# Tuning a nanobody against a DUF4286 protein

The target was a DUF4286 domain-containing protein from Flavobacteriales: MRQISFNRRSNRILYNITISLEARIFPEWLAFMKENHIPKVFETGCFSGYKICRIIDESTKNYSVSLQYFAVNEEKFRLYSKEFAPSLQMEYSVRFGSNAPAFTTVLHALEEGEIASEIEPSKN

The starting binder was a nanobody: EVQLVESGGGLVQAGGSLRLFCAASGFTVSGYEMAWLRQAPGKRREWVALIDFEGSTPYADSVKDRFTISRDNAKNTVSLQMNSLKPEDTAIYFCARWDGFTIGLWGQGTQVTVSS

This is the structural model for those sequences.
């Protein structure tokens, strides 16, 4: 029997940013994000992690990317949104706003889980 | 046609003040977040000031407490009051319409030159 463990942090805020760009821009965009922008976002203390994913869409040649930040908590996300997001987003816009436009989706994680093991060897 | 037209630039001595104006046509400034950007010779364009829907006004660190952005919805204008000007403030200043991640409209810019 498989075990599923469920995450107890069901009220986590996920700050998702969807970016559309041409594939030829992606290496420069990624370098800027990893070397400059994301470190500044984390210096705020409002997020605990991030994920960058390519959005797979067979109907288009666009290279769409999801950048998802994991907020420490709701209070920290509200602080980020009010005090830090405008300047950081404007800095992004000045650098990439015409070549890699983006929009945001704020997600409230309701539930998550994972399979603990496929097969448990013998245990007591 | 949507347009932004900046004015009020000029030559000013260090320590002086200058007020820039941005006139919008074809849309209402109250419906957008508006910004001032600047570009000095040989440098990348940088942001200076922003005014959001709620009237909150973030500033770049280099101009904080010296510059003030404001919006006049009746005149459909955005302005930038610049005090305690430094030679480092010399740049072309642009008014821009911002949607949070995209700058979809700029003006032609107005030159500000601060002499030492």
């Amino acid at each position: 029997m498989r075990q599923i463990s469920f995450n107890r942090r069901s009220n986590r805020i996920l700050y998702n940013i969807t970016i559309s760009l041409e594939a030829r821009i992606f290496p420069e965009w990624l370098a800027f994000m990893k070397e400059n922008h994301i470190p500044k976002v984390f210096e705020t203390g409002c997020f605990s992690g991030y994920k960058i994913c390519r959005i797979i869409d067979e109907s288009t040649k666009n290279y769409s990317v999801s950048l998802q930040y994991f907020a420490v908590n709701e209070e920290k996300f509200r602080l980020y949104s009010k005090e830090f997001a405008p300047s950081l987003q404007m800095e992004y816009s000045v650098r990439f706003g015409s070549n890699a436009p983006a929009f945001t989706t704020v997600l409230h994680a309701l539930e998550e889980g994972e399979i603990a093991s496929e097969i448990e060897p013998s245990k007591n | 046609e949507v347009q932004l037209v900046e004015s009020g630039g000029g030559l000013v001595q260090a320590g002086g003040s200058l007020r820039l104006f941005c006139a919008a046509s074809g849309f209402t400034v109250s419906g957008y977040e508006m910004a001032w950007l600047r570009q000095a010779p040989g440098k990348r364009r940088e942001w200076v000031a922003l005014i959001d829907f709620e009237g909150s006004t973030p500033y770049a660190d280099s101009v904080k407490d010296r510059f003030t952005i404001s919006r006049d919805n009746a005149k459909n204008t955005v302005s930038l009051q610049m005090n305690s000007l430094k030679p480092e403030d010399t740049a072309i200043y642009f008014c821009a319409r911002w949607d949070g991640f995209t700058i979809g409209l700029w003006g032609q810019g107005t030159q500000v030159t601060v002499s030492s």

Structures and binding changes alike were computed, not measured in the lab. Numbering is sequential along each chain and follows no antibody scheme.

The site centred on a target helix carrying Pro86, Gln89, Met90, Ser93 and Val94, beside strand residues Ile17, Ala102 and Thr104. Each trial made swaps in the parent sequence, meaning the best binder so far.

## Trial 1: Trp98Phe

In the binder's CDR3, Trp98 lay against target Pro86, Gln89, Met90 and Ser93, hydrogen-bonding to the last. Trp98Phe was predicted to render the binder far less potent at binding the target. The variant could not be placed reliably. Phenylalanine is smaller and lacks the indole NH, so this parent may have depended on that bulk or bond.

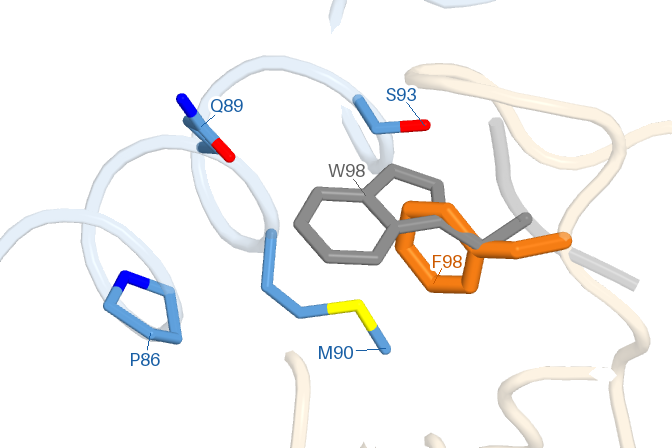
Trp98Phe, with the old side chain gray, the new one orange, and target Pro86, Gln89, Met90 and Ser93 blue. Only one of the repeated predictions is pictured each time, with dashes for its possible hydrogen bonds; the text counts only contacts that most of the models share.

## Trial 2: Leu50Asn

Leu50 in CDR2 touched target Pro86. One would expect the Leu50Asn variant to bind far more weakly than the parent sequence. No dependable complex emerged; a polar amide probably suits proline's nonpolar ring poorly.

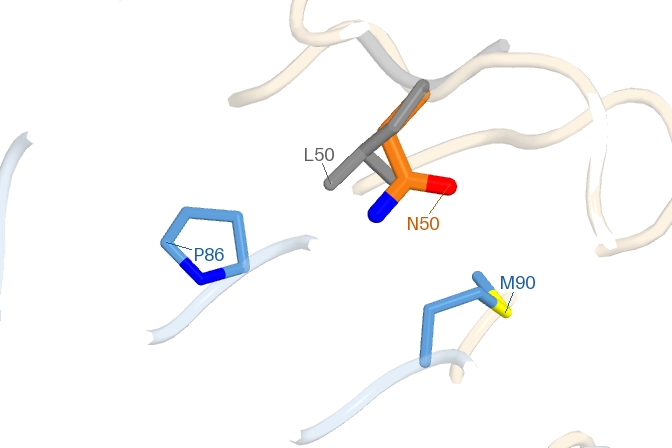
Leu50Asn overlaid on the parent's pose, with target Pro86 and Met90.

## Trial 3: Leu50His/Phe101Pro/Ile103Val

Binder Leu50 touched target Pro86, while Ile103 in CDR3 met target Ser93 and Val94. Binder Phe101 nestled among target Ile17, Gln89, Tyr92, Ala102 and Thr104, its backbone hydrogen-bonding to Ser93. The binder with Leu50His/Phe101Pro/Ile103Val was predicted to underperform the parent sequence badly. Its placement was uncertain. Proline removes both the aromatic ring and the backbone NH, a plausible cause, though no swap was isolated.

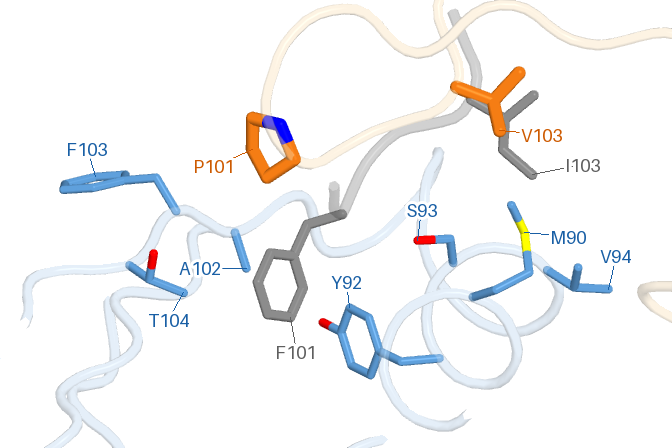
Phe101Pro/Ile103Val overlaid on the parent's pose, with target Tyr92, Ser93 and Val94.

## Trial 4: Phe101Ser/Thr102Pro/Ile103Thr

Binder Phe101 bridged the target's helix and strands, and Ile103 rested on the helix. Between them, Thr102 grazed target Ser93, Gly97, Pro101 and Ala102. In the prediction, Phe101Ser/Thr102Pro/Ile103Thr rendered the binder much less potent. No convincing arrangement was found. Lost hydrophobic bulk or a stiffened loop could be responsible.

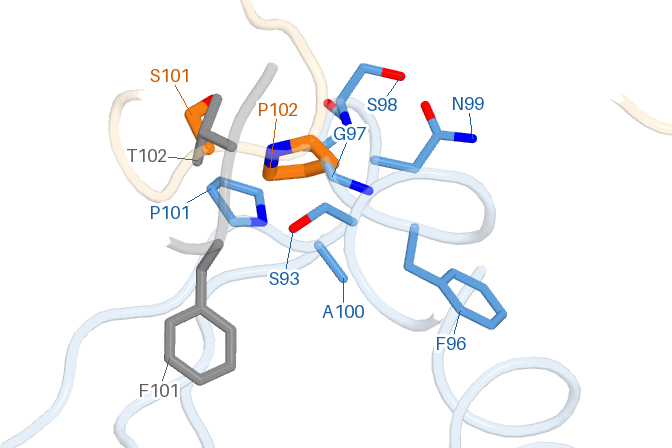
Phe101Ser/Thr102Pro overlaid on the parent's pose, with target Ser93, Gly97 and Pro101.

## Trial 5: Pro58Arg

Pro58 in CDR2 only brushed target Pro86. One would expect the Pro58Arg variant to bind more tightly than the parent sequence, and it was carried forward. Arginine hydrogen-bonded to the backbone of target Lys82 and leaned on Pro86, which binder Leu50 released. Its reach and hydrogen-bond donors probably supplied a new anchor.

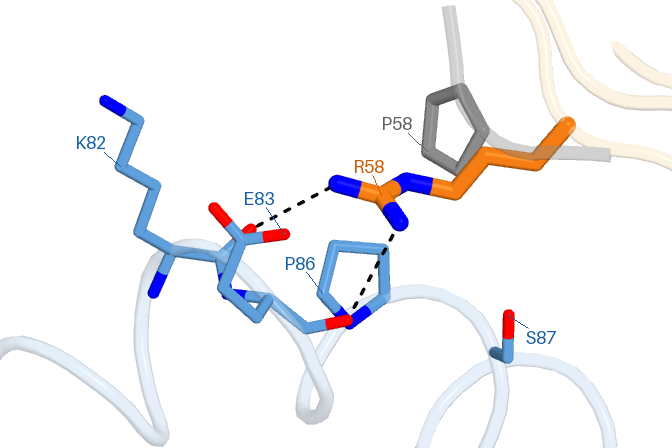
Pro58Arg with target Lys82, Glu83, Pro86 and Ser87.

## Trial 6: Gly31Asp/Trp98Phe/Thr102Pro

Gly31 in CDR1 had no lasting contact, binder Trp98 held the target helix, and Thr102 skimmed the surface. The binder with Gly31Asp/Trp98Phe/Thr102Pro fell far below the parent sequence in predicted binding. Its contacts could not be trusted. Trp98Phe had already done harm alone and might suffice as an explanation.

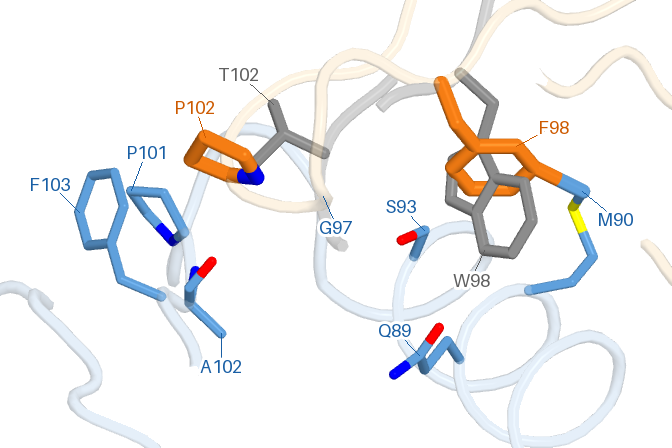
Trp98Phe/Thr102Pro with target Gln89, Met90, Ser93 and Pro101.

## Trial 7: Ile103Leu

Binder Ile103 rested on target Ser93 and Val94. Ile103Leu left predicted potency about the same and was not kept. Leucine also reached target Met90, but framework Arg44 and Arg45 lost their packing against target Arg95 and Val94, respectively. The gain and losses may have cancelled.

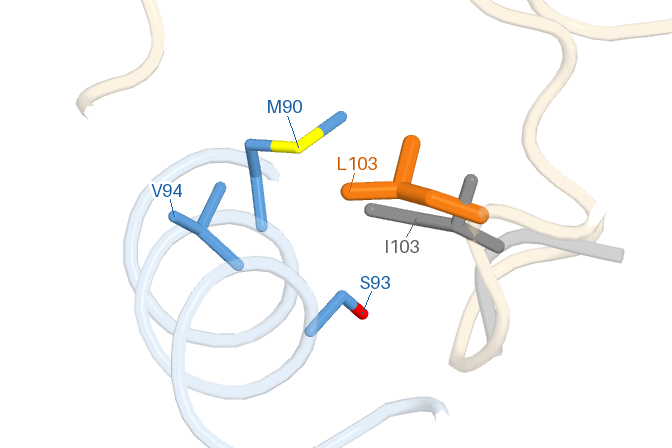
Ile103Leu with target Met90, Ser93 and Val94.

## Trial 8: Phe101Met/Ile103Val

Binder Phe101 sat between the target's helix and strands, with Ile103 on the helix nearby. One would expect the Phe101Met/Ile103Val variant to bind much more weakly than the parent sequence. Its binding geometry was unresolved. Both replacements are hydrophobic, suggesting that size or shape also matters at one or both positions.

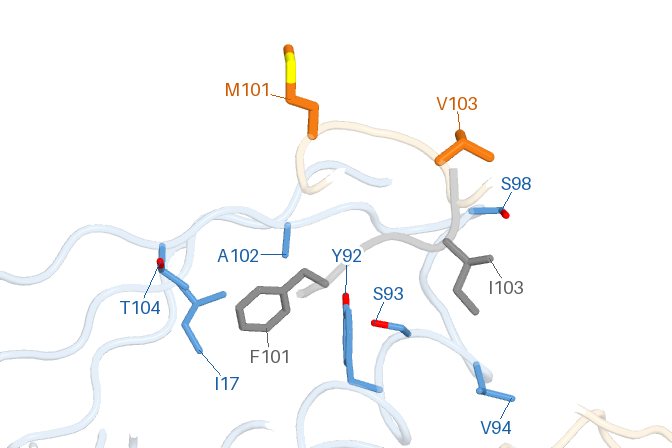
Phe101Met/Ile103Val overlaid on the parent's pose, with target Ile17, Tyr92 and Val94.

## Trial 9: Trp98Phe

With Arg58 now present, binder Trp98 still touched target Pro86, Gln89, Met90 and Ser93. The binder with Trp98Phe was again predicted to underperform the parent sequence by a wide margin. It lacked a reliable placement, so Arg58 apparently could not compensate for the missing indole.

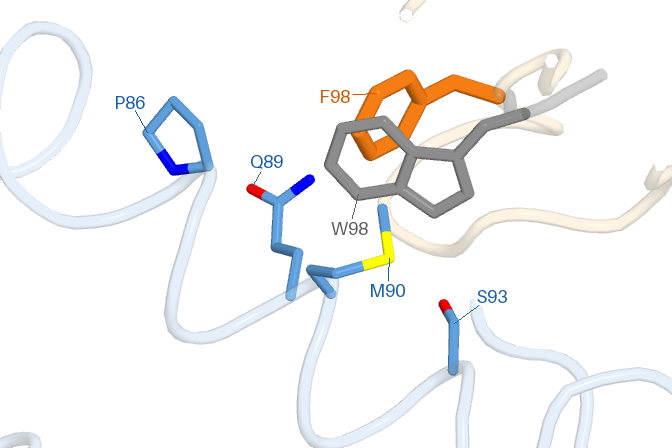
Trp98Phe with target Pro86, Gln89, Met90 and Ser93.

## Trial 10: Thr102His

Binder Thr102 lightly touched target Ser93, Gly97 and Pro101. As modelled, Thr102His rendered the binder neither clearly more nor less potent, and threonine stayed. Histidine met target Gly97 and Ser98, hydrogen-bonding to the Gly97 backbone. Such a bond may only replace one made with water.

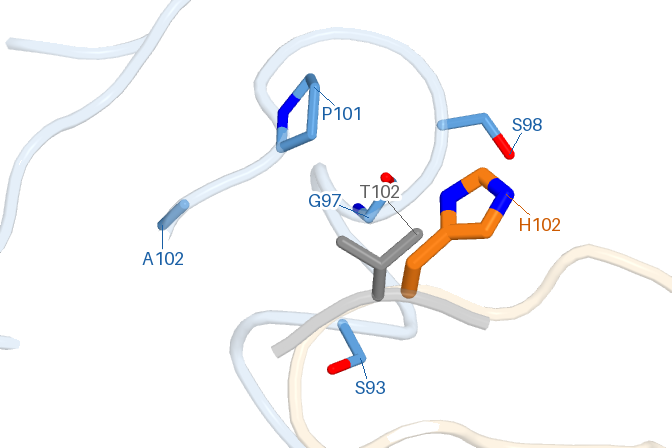
Thr102His with target Ser93, Gly97 and Ser98.

## Trial 11: Arg58Ser/Ile103Arg

Binder Arg58 held target Lys82 and Pro86, while binder Ile103 covered target Ser93 and Val94. One would expect the Arg58Ser/Ile103Arg variant to bind far more weakly than the parent sequence. Serine merely grazed target Ser87, and the new arginine moved to target Gly97. Binder Gly100 and Phe101 lost backbone hydrogen bonds to the helix. Gains elsewhere, including a salt bridge from binder Glu54 to target Lys82, apparently could not offset these losses.

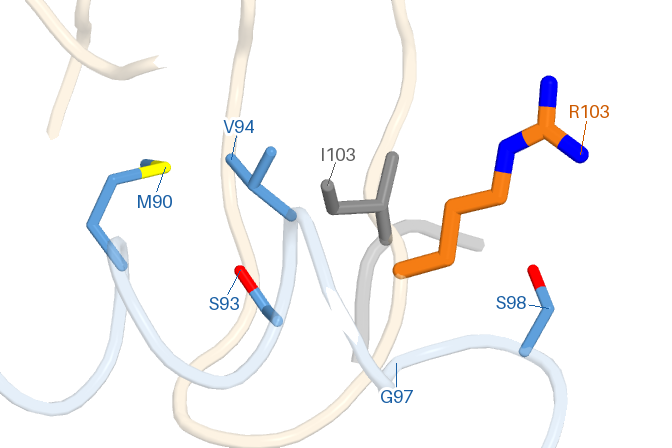
Ile103Arg with target Ser93, Val94 and Gly97.

## Trial 12: Gly100Asn

The backbone of binder Gly100 hydrogen-bonded to target Gln89. The binder with Gly100Asn was predicted to underperform the parent sequence. The backbones of binder Asn100 and Thr102 now bonded to target Ser93, while binder Trp98 lost its packing there. Glycine's flexibility may help this loop fit.

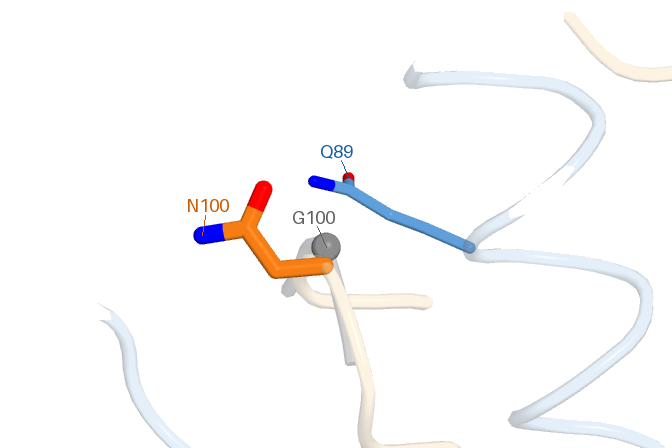
Gly100Asn with target Gln89.

## Trial 13: Thr28Ala/Asp52Leu/Asp99Glu

Thr28 in CDR1, Asp52 in CDR2 and Asp99 in CDR3 made no persistent target contacts. Thr28Ala/Asp52Leu/Asp99Glu was predicted to render the binder more potent, and all three swaps were kept. Of the new residues, only Leu52 engaged the target, joining binder Leu50 on target Pro86. CDR3 also shifted, with Gly100 trading target Gln89 for Ser93 and Ile103 leaving target Val94. Nonpolar cover for the proline is a plausible reason, but the swaps were not separated.

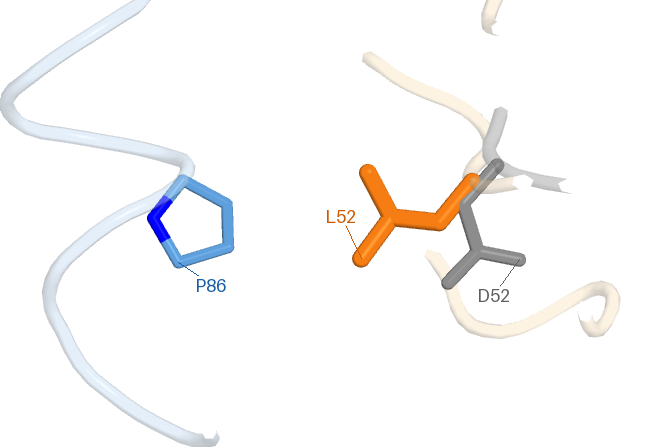
Asp52Leu with target Pro86.

## Trial 14: Trp98Leu

Binder Trp98 touched target Pro86, Gln89 and Met90 and hydrogen-bonded to Ser93. One would expect the Trp98Leu variant to bind more weakly than the parent sequence. Leucine retained only Met90, and binder Gly100 and Thr102 lost their bonds to target Ser93. Despite new contacts elsewhere, a smaller, nonaromatic side chain probably supported the loop less well.

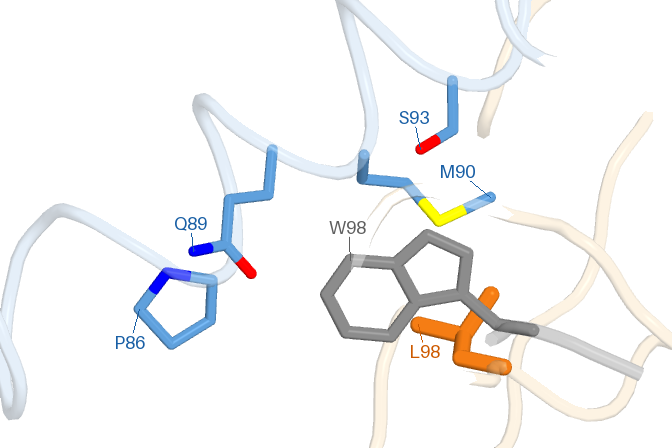
Trp98Leu with target Pro86, Gln89, Met90 and Ser93.

## Trial 15: Arg58Gly

Binder Arg58 hydrogen-bonded to the backbone of target Lys82. The binder with Arg58Gly greatly underperformed the parent sequence in the prediction. Glycine made no lasting contact, and binder Trp98 lost its bond to target Ser93, supporting the idea of arginine as an anchor.

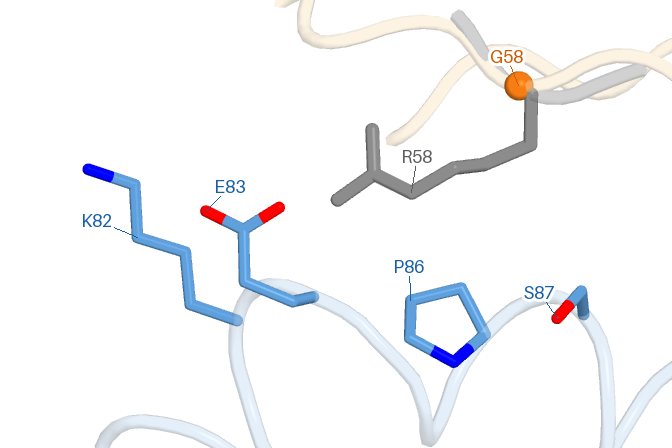
Arg58Gly with target Lys82, Glu83, Pro86 and Ser87.

## Trial 16: Gly104Glu

Gly104 in CDR3 had no regular partner on the target. Gly104Glu was predicted to render the binder more potent and was carried forward. Glutamate found no partner either. Framework Leu37 gained contact with target Met90, while binder Trp98 released target Gln89 and, like Gly100, lost its bond to target Ser93. These contacts do not readily explain the improvement.

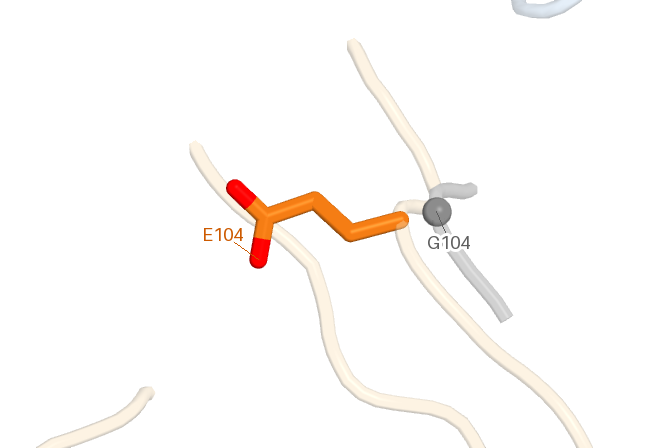
Gly104Glu, with no target residue near enough to draw.

## Trial 17: Ser56Gly

Ser56 in CDR2 did not consistently touch the target. One would expect the Ser56Gly variant to bind about as tightly as the parent sequence, so serine stayed. Glycine was equally uninvolved, suggesting that this side chain contributed little.

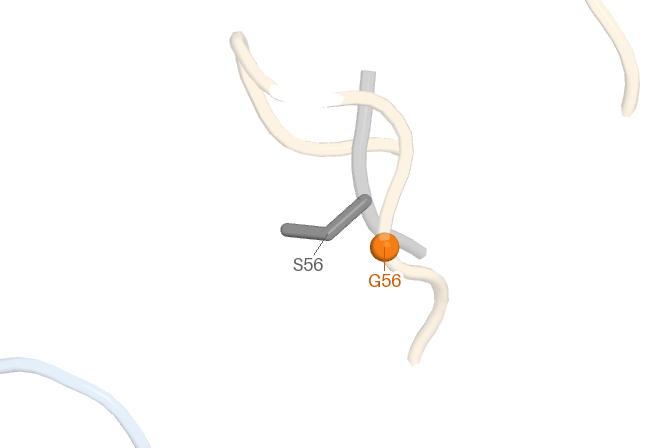
Ser56Gly, with no target residue near enough to draw.

## Trial 18: Glu33Asn/Trp98Phe

Glu33 in CDR1 had no stable contact, and binder Trp98 now rested only on target Pro86 and Met90. The binder with Glu33Asn/Trp98Phe was predicted to outbind the parent sequence, and both swaps were kept. Phenylalanine touched target Met90, while asparagine found no partner. With its hydrogen bond already gone, tryptophan may have become replaceable, or Glu33Asn may have compensated. Neither swap can take sole credit.

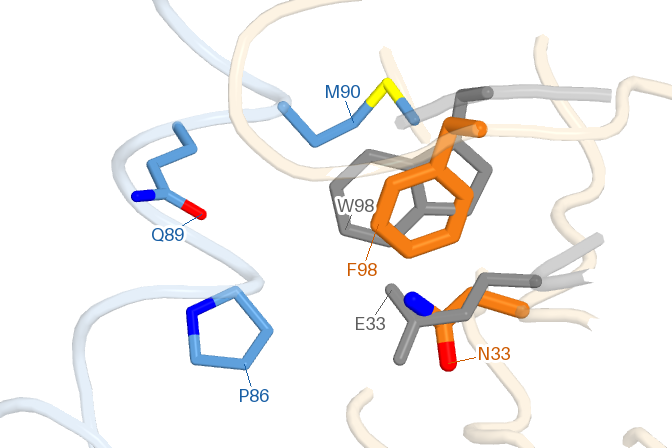
Glu33Asn/Trp98Phe with target Pro86, Gln89 and Met90.

## What this target wants from a binder

The best design carried Thr28Ala/Glu33Asn/Asp52Leu/Pro58Arg/Trp98Phe/Asp99Glu/Gly104Glu: EVQLVESGGGLVQAGGSLRLFCAASGFAVSGYNMAWLRQAPGKRREWVALILFEGSTRYADSVKDRFTISRDNAKNTVSLQMNSLKPEDTAIYFCARFEGFTIELWGQGTQVTVSS

Its complex was modelled with confidence, and its predicted binding far exceeded that of the starting nanobody.

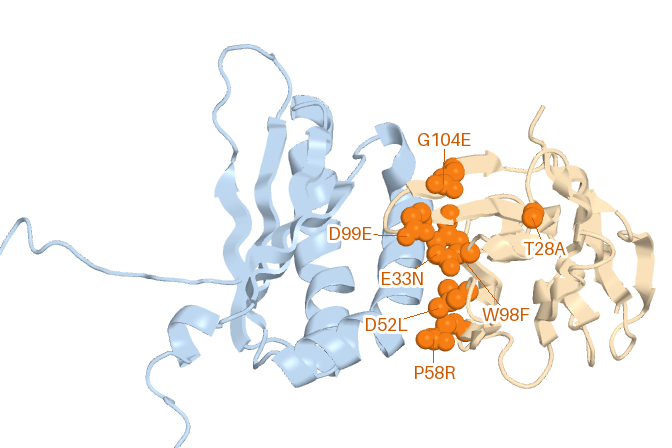
The final complex, with the target pale blue, the binder pale orange and changed side chains as orange spheres.

The predictions favor nonpolar cover along target Pro86, Met90 and Val94, supplied by binder Leu37, Trp47, Leu50, Leu52, Phe98 and Ile103, with leucine also tolerated at 103. They favor keeping binder Phe101 between helix and strands. Arginine suits binder position 58, where it finally bonded to the backbones of target Lys82 and Glu83 and formed a salt bridge with Glu83. Binder Arg44 paired with target Glu28.

Binder position 98 appears to want an aromatic ring, with the choice depending on context: phenylalanine was favored only in the later background, alongside Glu33Asn. Glutamate was preferred to glycine at 104, for unclear reasons. The predictions argue against asparagine at binder positions 50 or 100, short side chains at 58, and combinations that replace Phe101 or make 103 polar.